Reading substitutions in a minibinder against a bacterial DUF4198 protein

The target is a bacterial DUF4198 domain-containing protein: MKKVLLTGLCVFAGVALSAHDMFLKLETFFLKPHSPITVSLFNGTFDKSENVITRDRMVEVSIVGPQTGRVHPDTSQWRESGNTTWLDFKTGEEGTYVLGVSTKPKMIELAAKDFNDYLEHDGVLDVLAARKESNEPDKAVREMYSKHVKTIFQVGEKRSGAFKERLNYPIEIVPLQNPYTLKPGGLLEVLVLRDGNPVSNQLVYASYEGYHQHADTSGHVEAVKTRTDENGLAQIKLSQAGKWYLRLIHMVPSNKDGVDYESNWTTLTFEIKAAARK

The starting binder has 93 residues: DPDLDISIEDFRALPPEERAEFAERYGERALAIVERLVAAAGNFSELGFNADGSLPEDDDPDYTLHRRRDPSDPDGAYYYTLYADGSRIRLRA

Co-folded model of the target and the binder:
Amino acid sequence: MKKVLLTGLCVFAGVALSAHDMFLKLETFFLKPHSPITVSLFNGTFDKSENVITRDRMVEVSIVGPQTGRVHPDTSQWRESGNTTWLDFKTGEEGTYVLGVSTKPKMIELAAKDFNDYLEHDGVLDVLAARKESNEPDKAVREMYSKHVKTIFQVGEKRSGAFKERLNYPIEIVPLQNPYTLKPGGLLEVLVLRDGNPVSNQLVYASYEGYHQHADTSGHVEAVKTRTDENGLAQIKLSQAGKWYLRLIHMVPSNKDGVDYESNWTTLTFEIKAAARK
Amino acid sequence: DPDLDISIEDFRALPPEERAEFAERYGERALAIVERLVAAAGNFSELGFNADGSLPEDDDPDYTLHRRRDPSDPDGAYYYTLYADGSRIRLRA
């Protein structure tokens, strides 16, 4: 088992080219009320978890449903199996639920070339452009990063408002429509918040499980690439049924000693039901 | 593009039968929200929008009202988007 994840271990080939986002994922996002379910926490890609995220890395875990209040799952509800972390949870009343996980900051150090390659592959293109324009020195780069992720799932047929609940994470994607009212071809609008404030001109990516692309040797792409507008809003065309994710990395230069950049990574997951026909 | 794009003034001028058609298409709750906007026209502080454009007391599962600055308007006019059960309705101040 590798103990090193997005860390200062200097095995640079492949690591700099791999996305290590965090995703909350369900086998199905359409659940029965009062039923045991399991939520997976992936660390890697939306299709494969590469490493576990241990509970001690989590600073906040919340579930919000149609009932009042924000519920914090007990530590005994978490388990690890293979490369995946799991939350065991019993659903309540019918409604739309949100589950969020926020993690502690971590430091990583990369050679300048590996850092620039990571920015390109993971879509931190504004920082990459700024580094190229300013001719940043060829020296190791220290990044302090943390990950803050949410999933929205539907219990039964009744809809409820938890999808738009603000968990007040350092970076957060908040949908303005209940995803479970949308169909393939629909348009989802989301608000991107940094410490509760709208973030304009932020690159936002979205894709779905099983998206295939024939990229040349130079990169990877998602099905949707867009930016937030002056109000912090991004529009995502949901072209397919299936399990969707939105993702972004908000990165800025740091004023802290020994830290060159601070970043906050976020994902939002949900499922779009196929249209009923035939 | 929104499913409906109308000024608050033009909405106020709609005859009762067209308001009934609006309610049939988008729901009675959507009509109630828009009528609240119409009633507050010229005094938007009474609605209590947060700085991020959200409305803090809205717990309706299928209806979200969000205020936005129009970046194309040099006077800084707002518009409002009502998300109503899968539809998007733009209301221009």

The site runs from the target's basic Arg159, Lys164 and Arg166, past Leu176 and Gln177, to Glu189, Asn231 and Leu233. Every structure here is computed, and each effect reflects how a predicted interface scores, with nothing measured. Substitutions are always in the binder, and each mutant is compared with the reference, the best design so far.

What happens on changing arginine 69 to lysine and arginine 88 to isoleucine, both in strands, and loop aspartate 75 to serine? The mutant scores above the start and becomes the reference. Lys69 keeps the backbone hydrogen bond to target Asn231, and position 75 still has no steady contact. Ile88 gives up a salt bridge to target Glu189 and only grazes Gln177. Meanwhile, binder Asp58 gains packing against Lys164, and Pro61 a backbone hydrogen bond to Asn178, which may help.

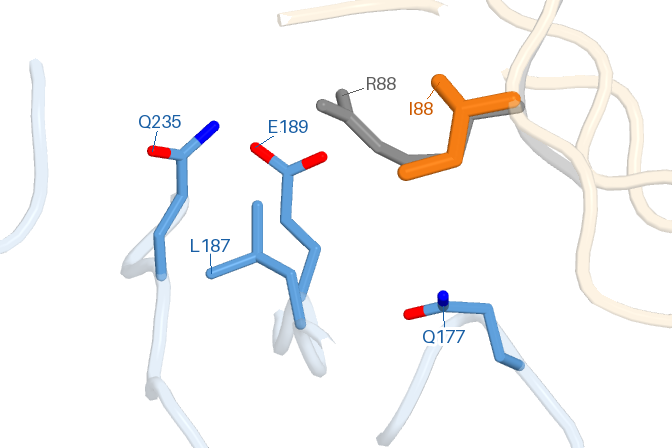
Arginine 88 to isoleucine, old side chain gray and new orange, with target Gln177, Leu187, Glu189 and Gln235 in blue. Each close-up shows one of several predicted models, with close polar atoms joined by dashes; a bond that most other predictions lack is treated as absent in the text.

How about aspartate 52 to glutamate and aspartate 58 to asparagine in loops, with strand tyrosine 83 to histidine? This scores far below the reference, with no reliable pose. The aspartates had paired with target Arg166 and Lys164, while Tyr83 lay against Leu176 and Gln177 and hydrogen-bonded to Glu189. Glutamate preserves charge but changes reach, asparagine is neutral, and histidine is shorter than tyrosine; any could matter.

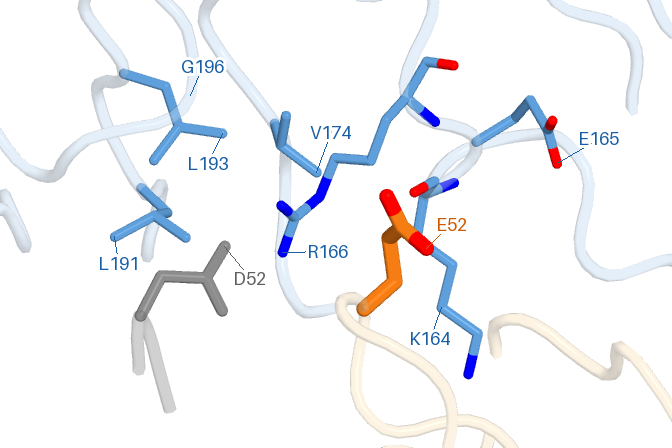
Aspartate 52 to glutamate, overlaid on the reference pose near target Arg166 and Leu191.

Suppose the loops take aspartate 58 to glutamate, aspartate 60 to asparagine and aspartate 85 to lysine? The result falls far below the reference. Positions 58 and 60 now just brush target Lys164, losing a salt bridge and a backbone hydrogen bond, respectively. Lys85 loses the salt bridge to Arg159, which it would probably repel, and binder Pro61 releases Asn178.

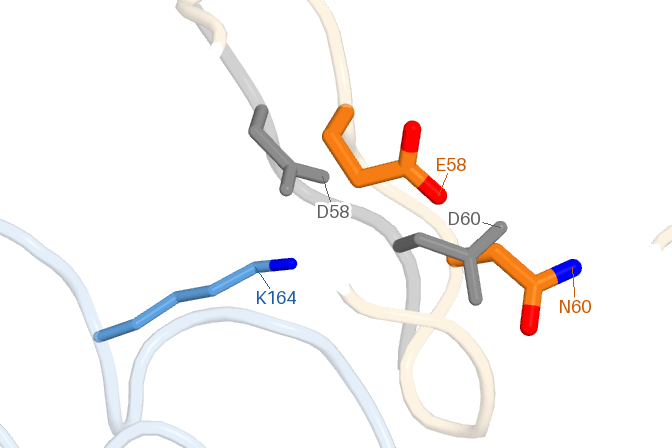
Aspartate 60 to asparagine and aspartate 58 to glutamate, beside target Lys164.

What follows from loop aspartate 60 to methionine, with strand substitutions threonine 64 to isoleucine and tyrosine 83 to histidine? The mutant scores far below the reference and has no dependable placement. Thr64 had hydrogen-bonded to target Lys164 and the Leu176 backbone, and isoleucine lacks its hydroxyl. Methionine removes a negative charge near Lys164, and Tyr83 is again missing.

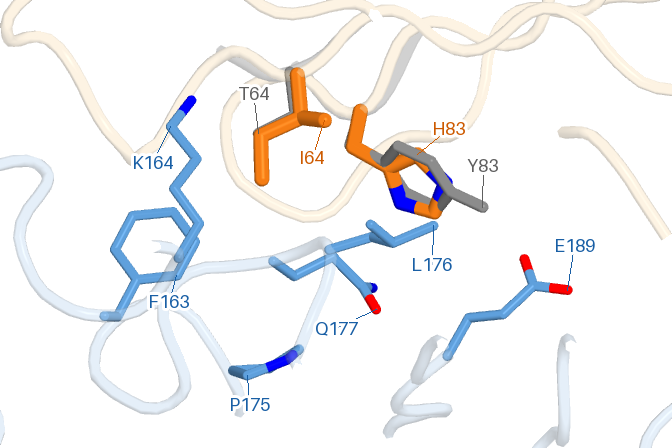
Tyrosine 83 to histidine and threonine 64 to isoleucine, overlaid on the reference pose by target Lys164, Leu176 and Glu189.

And aspartate 52 to arginine, aspartate 58 to proline and, in a strand, arginine 68 to glutamine? They score far below the reference, leaving the pose uncertain. None can preserve its predecessor's salt bridge, to target Arg166, Lys164 and Glu189 respectively, and Arg52 would bring like charges together.

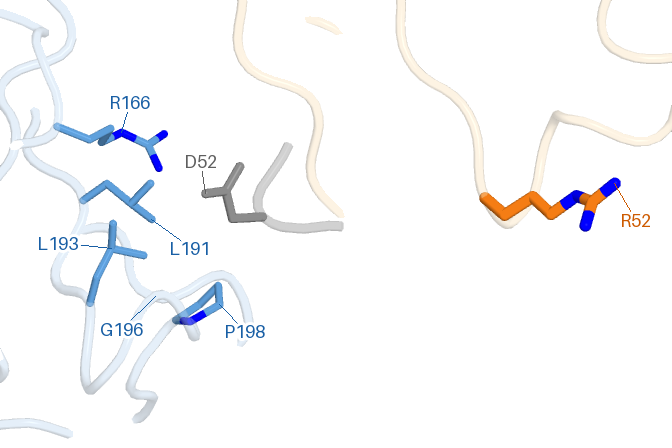
Aspartate 52 to arginine, overlaid on the reference pose near target Arg166, Leu191 and Pro198.

Where do aspartate 52 to glutamate, strand serine 54 to proline and loop proline 61 to asparagine lead? Far below the reference, without a convincing pose. Asp52 and Ser54 had both held target Arg166, and Pro61 rested on Arg159 and Ser160. Proline has no hydroxyl and tends to disrupt strands, while asparagine may loosen the loop.

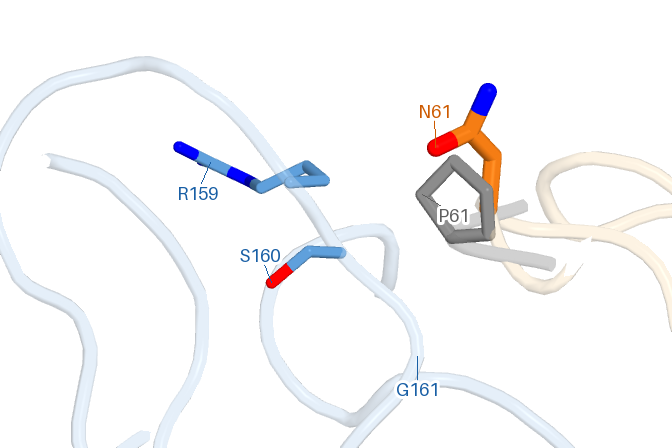
Proline 61 to asparagine, with target Arg159, Ser160 and Gly161.

What of loop aspartate 62 to tryptophan, threonine 64 to aspartate and arginine 68 to tryptophan? This mutant also scores far below the reference, its placement unresolved. Bulky neutral rings cannot replace the salt bridges from Asp62 to target Arg159 and from Arg68 to Glu189. Asp64 might attract Lys164, but cannot donate a hydrogen bond as threonine's hydroxyl does.

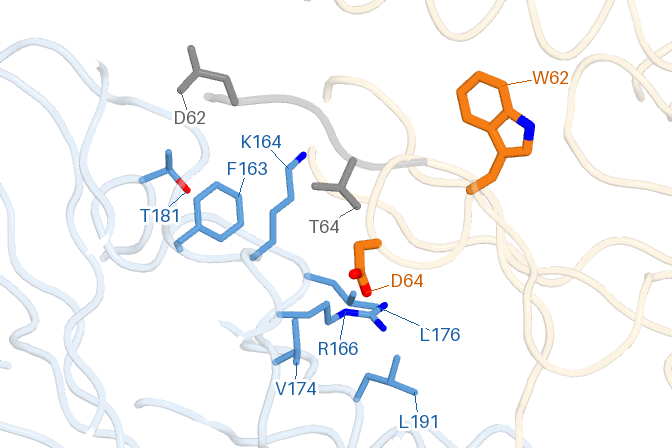
Aspartate 62 to tryptophan and threonine 64 to aspartate, overlaid on the reference pose near target Lys164 and Leu176.

How do aspartate 58 to glutamine, proline 61 to tyrosine and lysine 69 to threonine fare? Together they score far below the reference and yield no trustworthy pose. Glutamine forfeits the charge pairing with target Lys164, and tyrosine may be too large for proline's seat against Ser160. Lys69 bonded to Asn231 through its backbone, so that contact says little about threonine.

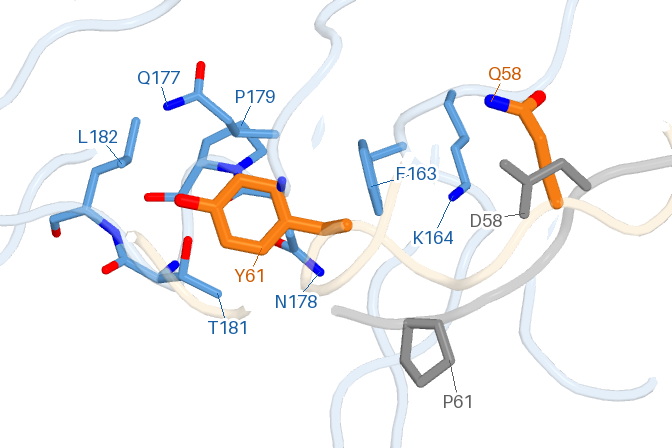
Proline 61 to tyrosine and aspartate 58 to glutamine, overlaid on the reference pose by target Lys164 and Asn178.

What comes of proline 61 to serine, tyrosine 83 to arginine and isoleucine 88 to valine? The design lands far below the reference, with no settled pose. Arginine could in principle pair with target Glu189, but lacks the ring that covered Leu176. Serine removes proline's rigidity, while valine trims a side chain that scarcely reached Gln177.

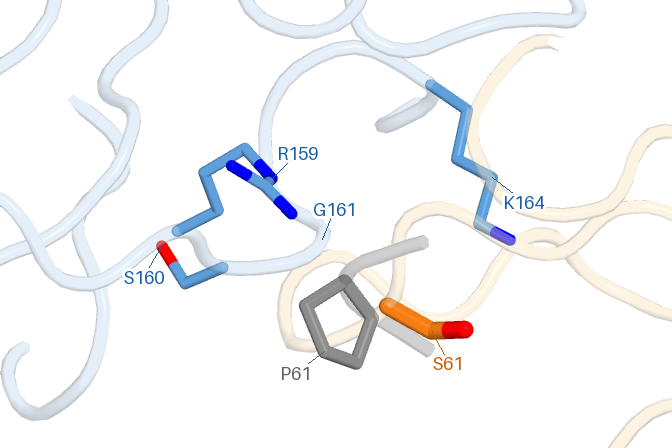
Proline 61 to serine, overlaid on the reference pose beside target Arg159, Ser160 and Gly161.

What about helix arginine 19 to lysine, loop phenylalanine 44 to proline and strand histidine 66 to tyrosine? The mutant scores above the reference and replaces it. Positions 19 and 44 have no steady target contact before or after. His66 touched target Leu176 and Leu233; Tyr66 packs on Leu176 alone, a nonpolar partner that plausibly suits its ring. The pose shifts: binder Asp1 gains a backbone hydrogen bond to Gln235, and Pro61 gains one to Lys164 and packs on Gly161. Binder Asp52 leaves Leu191 and Pro198, and Ser54 releases Arg166. No single substitution can claim the gain.

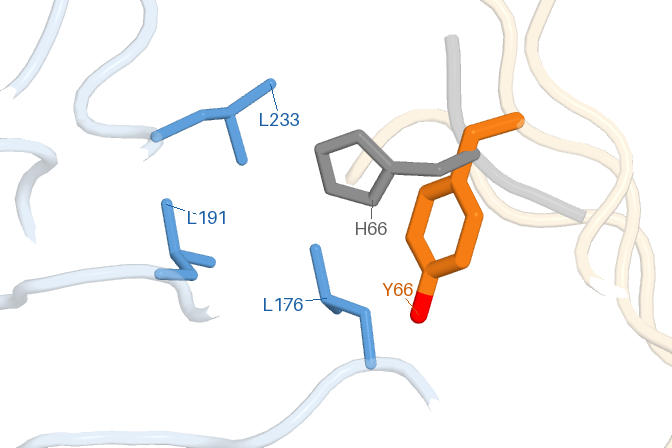
Histidine 66 to tyrosine, with target Leu176, Leu191 and Leu233.

What do proline 61 to asparagine, aspartate 62 to threonine and threonine 64 to aspartate do? They score far below the new reference, and no clear pose emerges. These residues had contacted target Ser160 and Gly161, Arg159, and Lys164, respectively. Moving the acid from 62 to 64 preserves net charge, suggesting that charge alone is not enough.

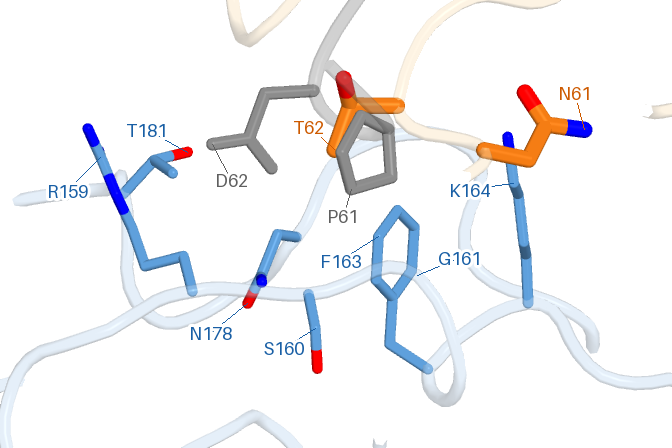
Proline 61 to asparagine and aspartate 62 to threonine, near target Arg159, Ser160 and Lys164.

And three loop substitutions, proline 71 to lysine, aspartate 85 to leucine and glycine 86 to glutamine? The outcome is far below the reference, with the pose in doubt. Pro71 had packed on target Glu230, Asp85 paired with Arg159, and the Gly86 backbone bonded to Gln177. Leucine removes the charge, and glutamine may strain a loop shaped around glycine.

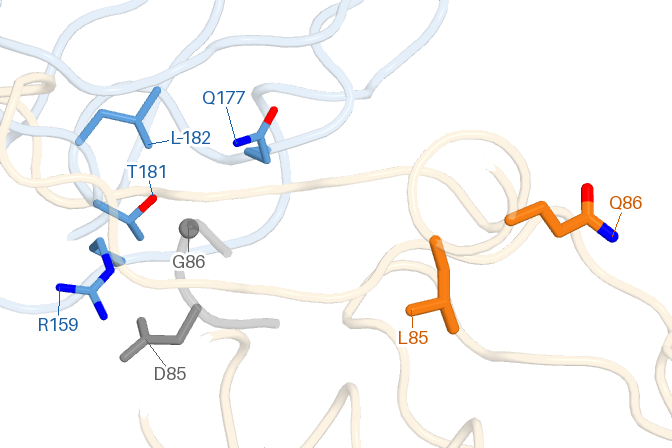
Glycine 86 to glutamine and aspartate 85 to leucine, overlaid on the reference pose near target Arg159 and Gln177.

How does the binder respond to tyrosine 66 to aspartate, arginine 68 to alanine and isoleucine 88 to leucine? It scores far below the reference and finds no reliable placement. In the reference, these strand residues pack on target Leu176, on Leu233, and on Gln177 and Leu187, respectively. Aspartate and alanine probably leave two leucines poorly covered, and Asp66 adds charge beside a nonpolar surface.

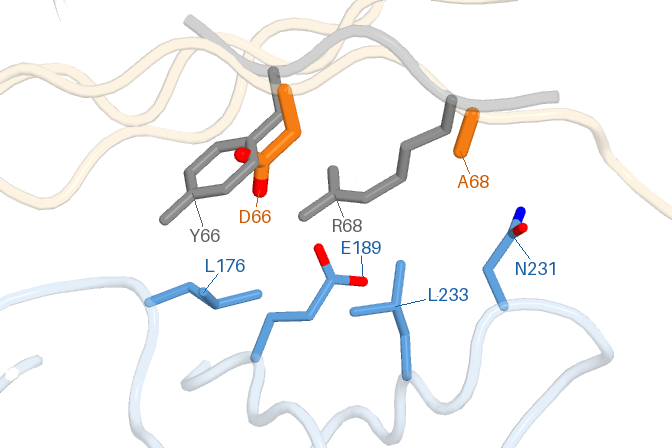
Tyrosine 66 to aspartate and arginine 68 to alanine, overlaid on the reference pose by target Leu176 and Leu233.

What results from loop aspartate 1 to proline, arginine 68 to lysine and glycine 86 to alanine? The mutant scores below the reference. Lys68 keeps the packing on target Leu233 and adds a salt bridge to Glu189, but Pro1 loses Gln235, and Ala86 trades its hydrogen bond to Gln177 for glancing contact. As the pose shifts, binder Asp52, Ser54 and Asp58 regain earlier contacts, while Pro61 loses its hold on Gly161 and Lys164, and Tyr79 its hydrogen bond to Asn231. The losses apparently outweigh the gains.

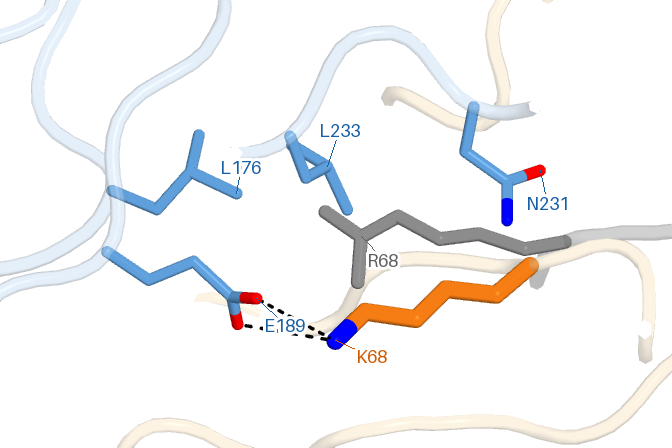
Arginine 68 to lysine, with target Leu176, Glu189, Asn231 and Leu233.

What about aspartate 1 to glutamine, aspartate 52 to tryptophan and aspartate 85 to tryptophan? These score far below the reference, with no credible pose. Glutamine could retain a backbone bond to target Gln235, but the tryptophans cannot form the salt bridges to Arg166 and Arg159, the likelier problem.

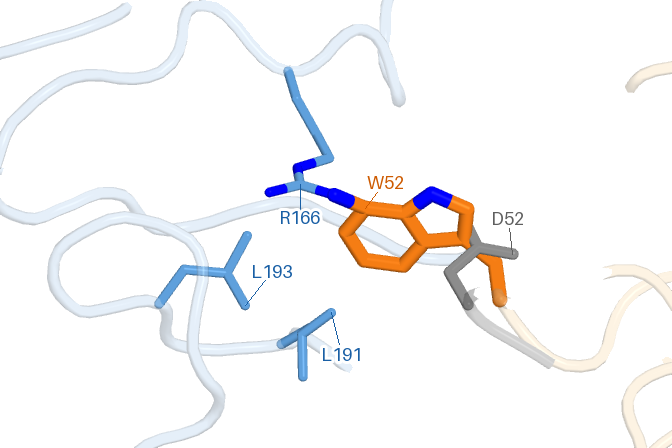
Aspartate 52 to tryptophan, beside target Arg166, Leu191 and Leu193.

The best design carries Lys19, Pro44, Tyr66, Lys69, Ser75 and Ile88. It scores far above the start, with a confidently predicted interface: DPDLDISIEDFRALPPEEKAEFAERYGERALAIVERLVAAAGNPSELGFNADGSLPEDDDPDYTLYRRKDPSDPSGAYYYTLYADGSIIRLRA

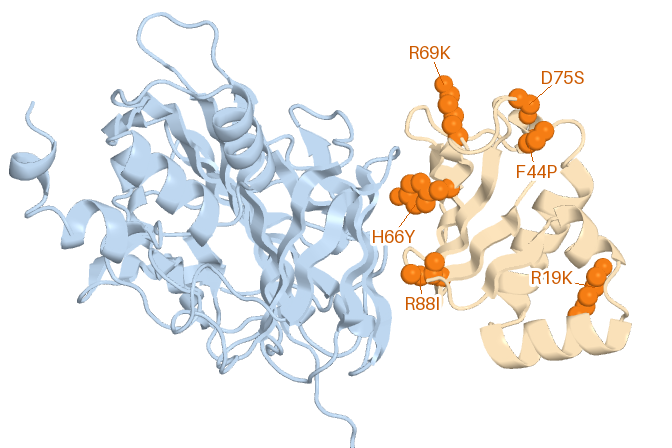
The final complex, target pale blue and binder pale orange, with side chains that differ from the start as orange spheres.

Since every mutant combines substitutions, the preferences at single positions are inferences. The predictions favor short acidic side chains facing the target's arginines: binder Asp52 at Arg166, and Asp62 and Asp85 at Arg159. They favor rigid Pro61 against Ser160 and Gly161, the Thr64 hydroxyl at Lys164, and flexible Gly86 at Gln177. Nonpolar cover comes from Tyr66 and Tyr83 on Leu176, the long Arg68 side chain on Leu233, and Ile88 on Leu187. Tyr83 also hydrogen-bonds to Glu189, where a salt bridge appears dispensable, while Lys69, Pro71 and Tyr79 hold Glu230 and Asn231. The predictions argue against neutralizing or reversing those three aspartates, replacing Pro61, Thr64 or Tyr83, enlarging Gly86, or stripping the cover from the target's leucines.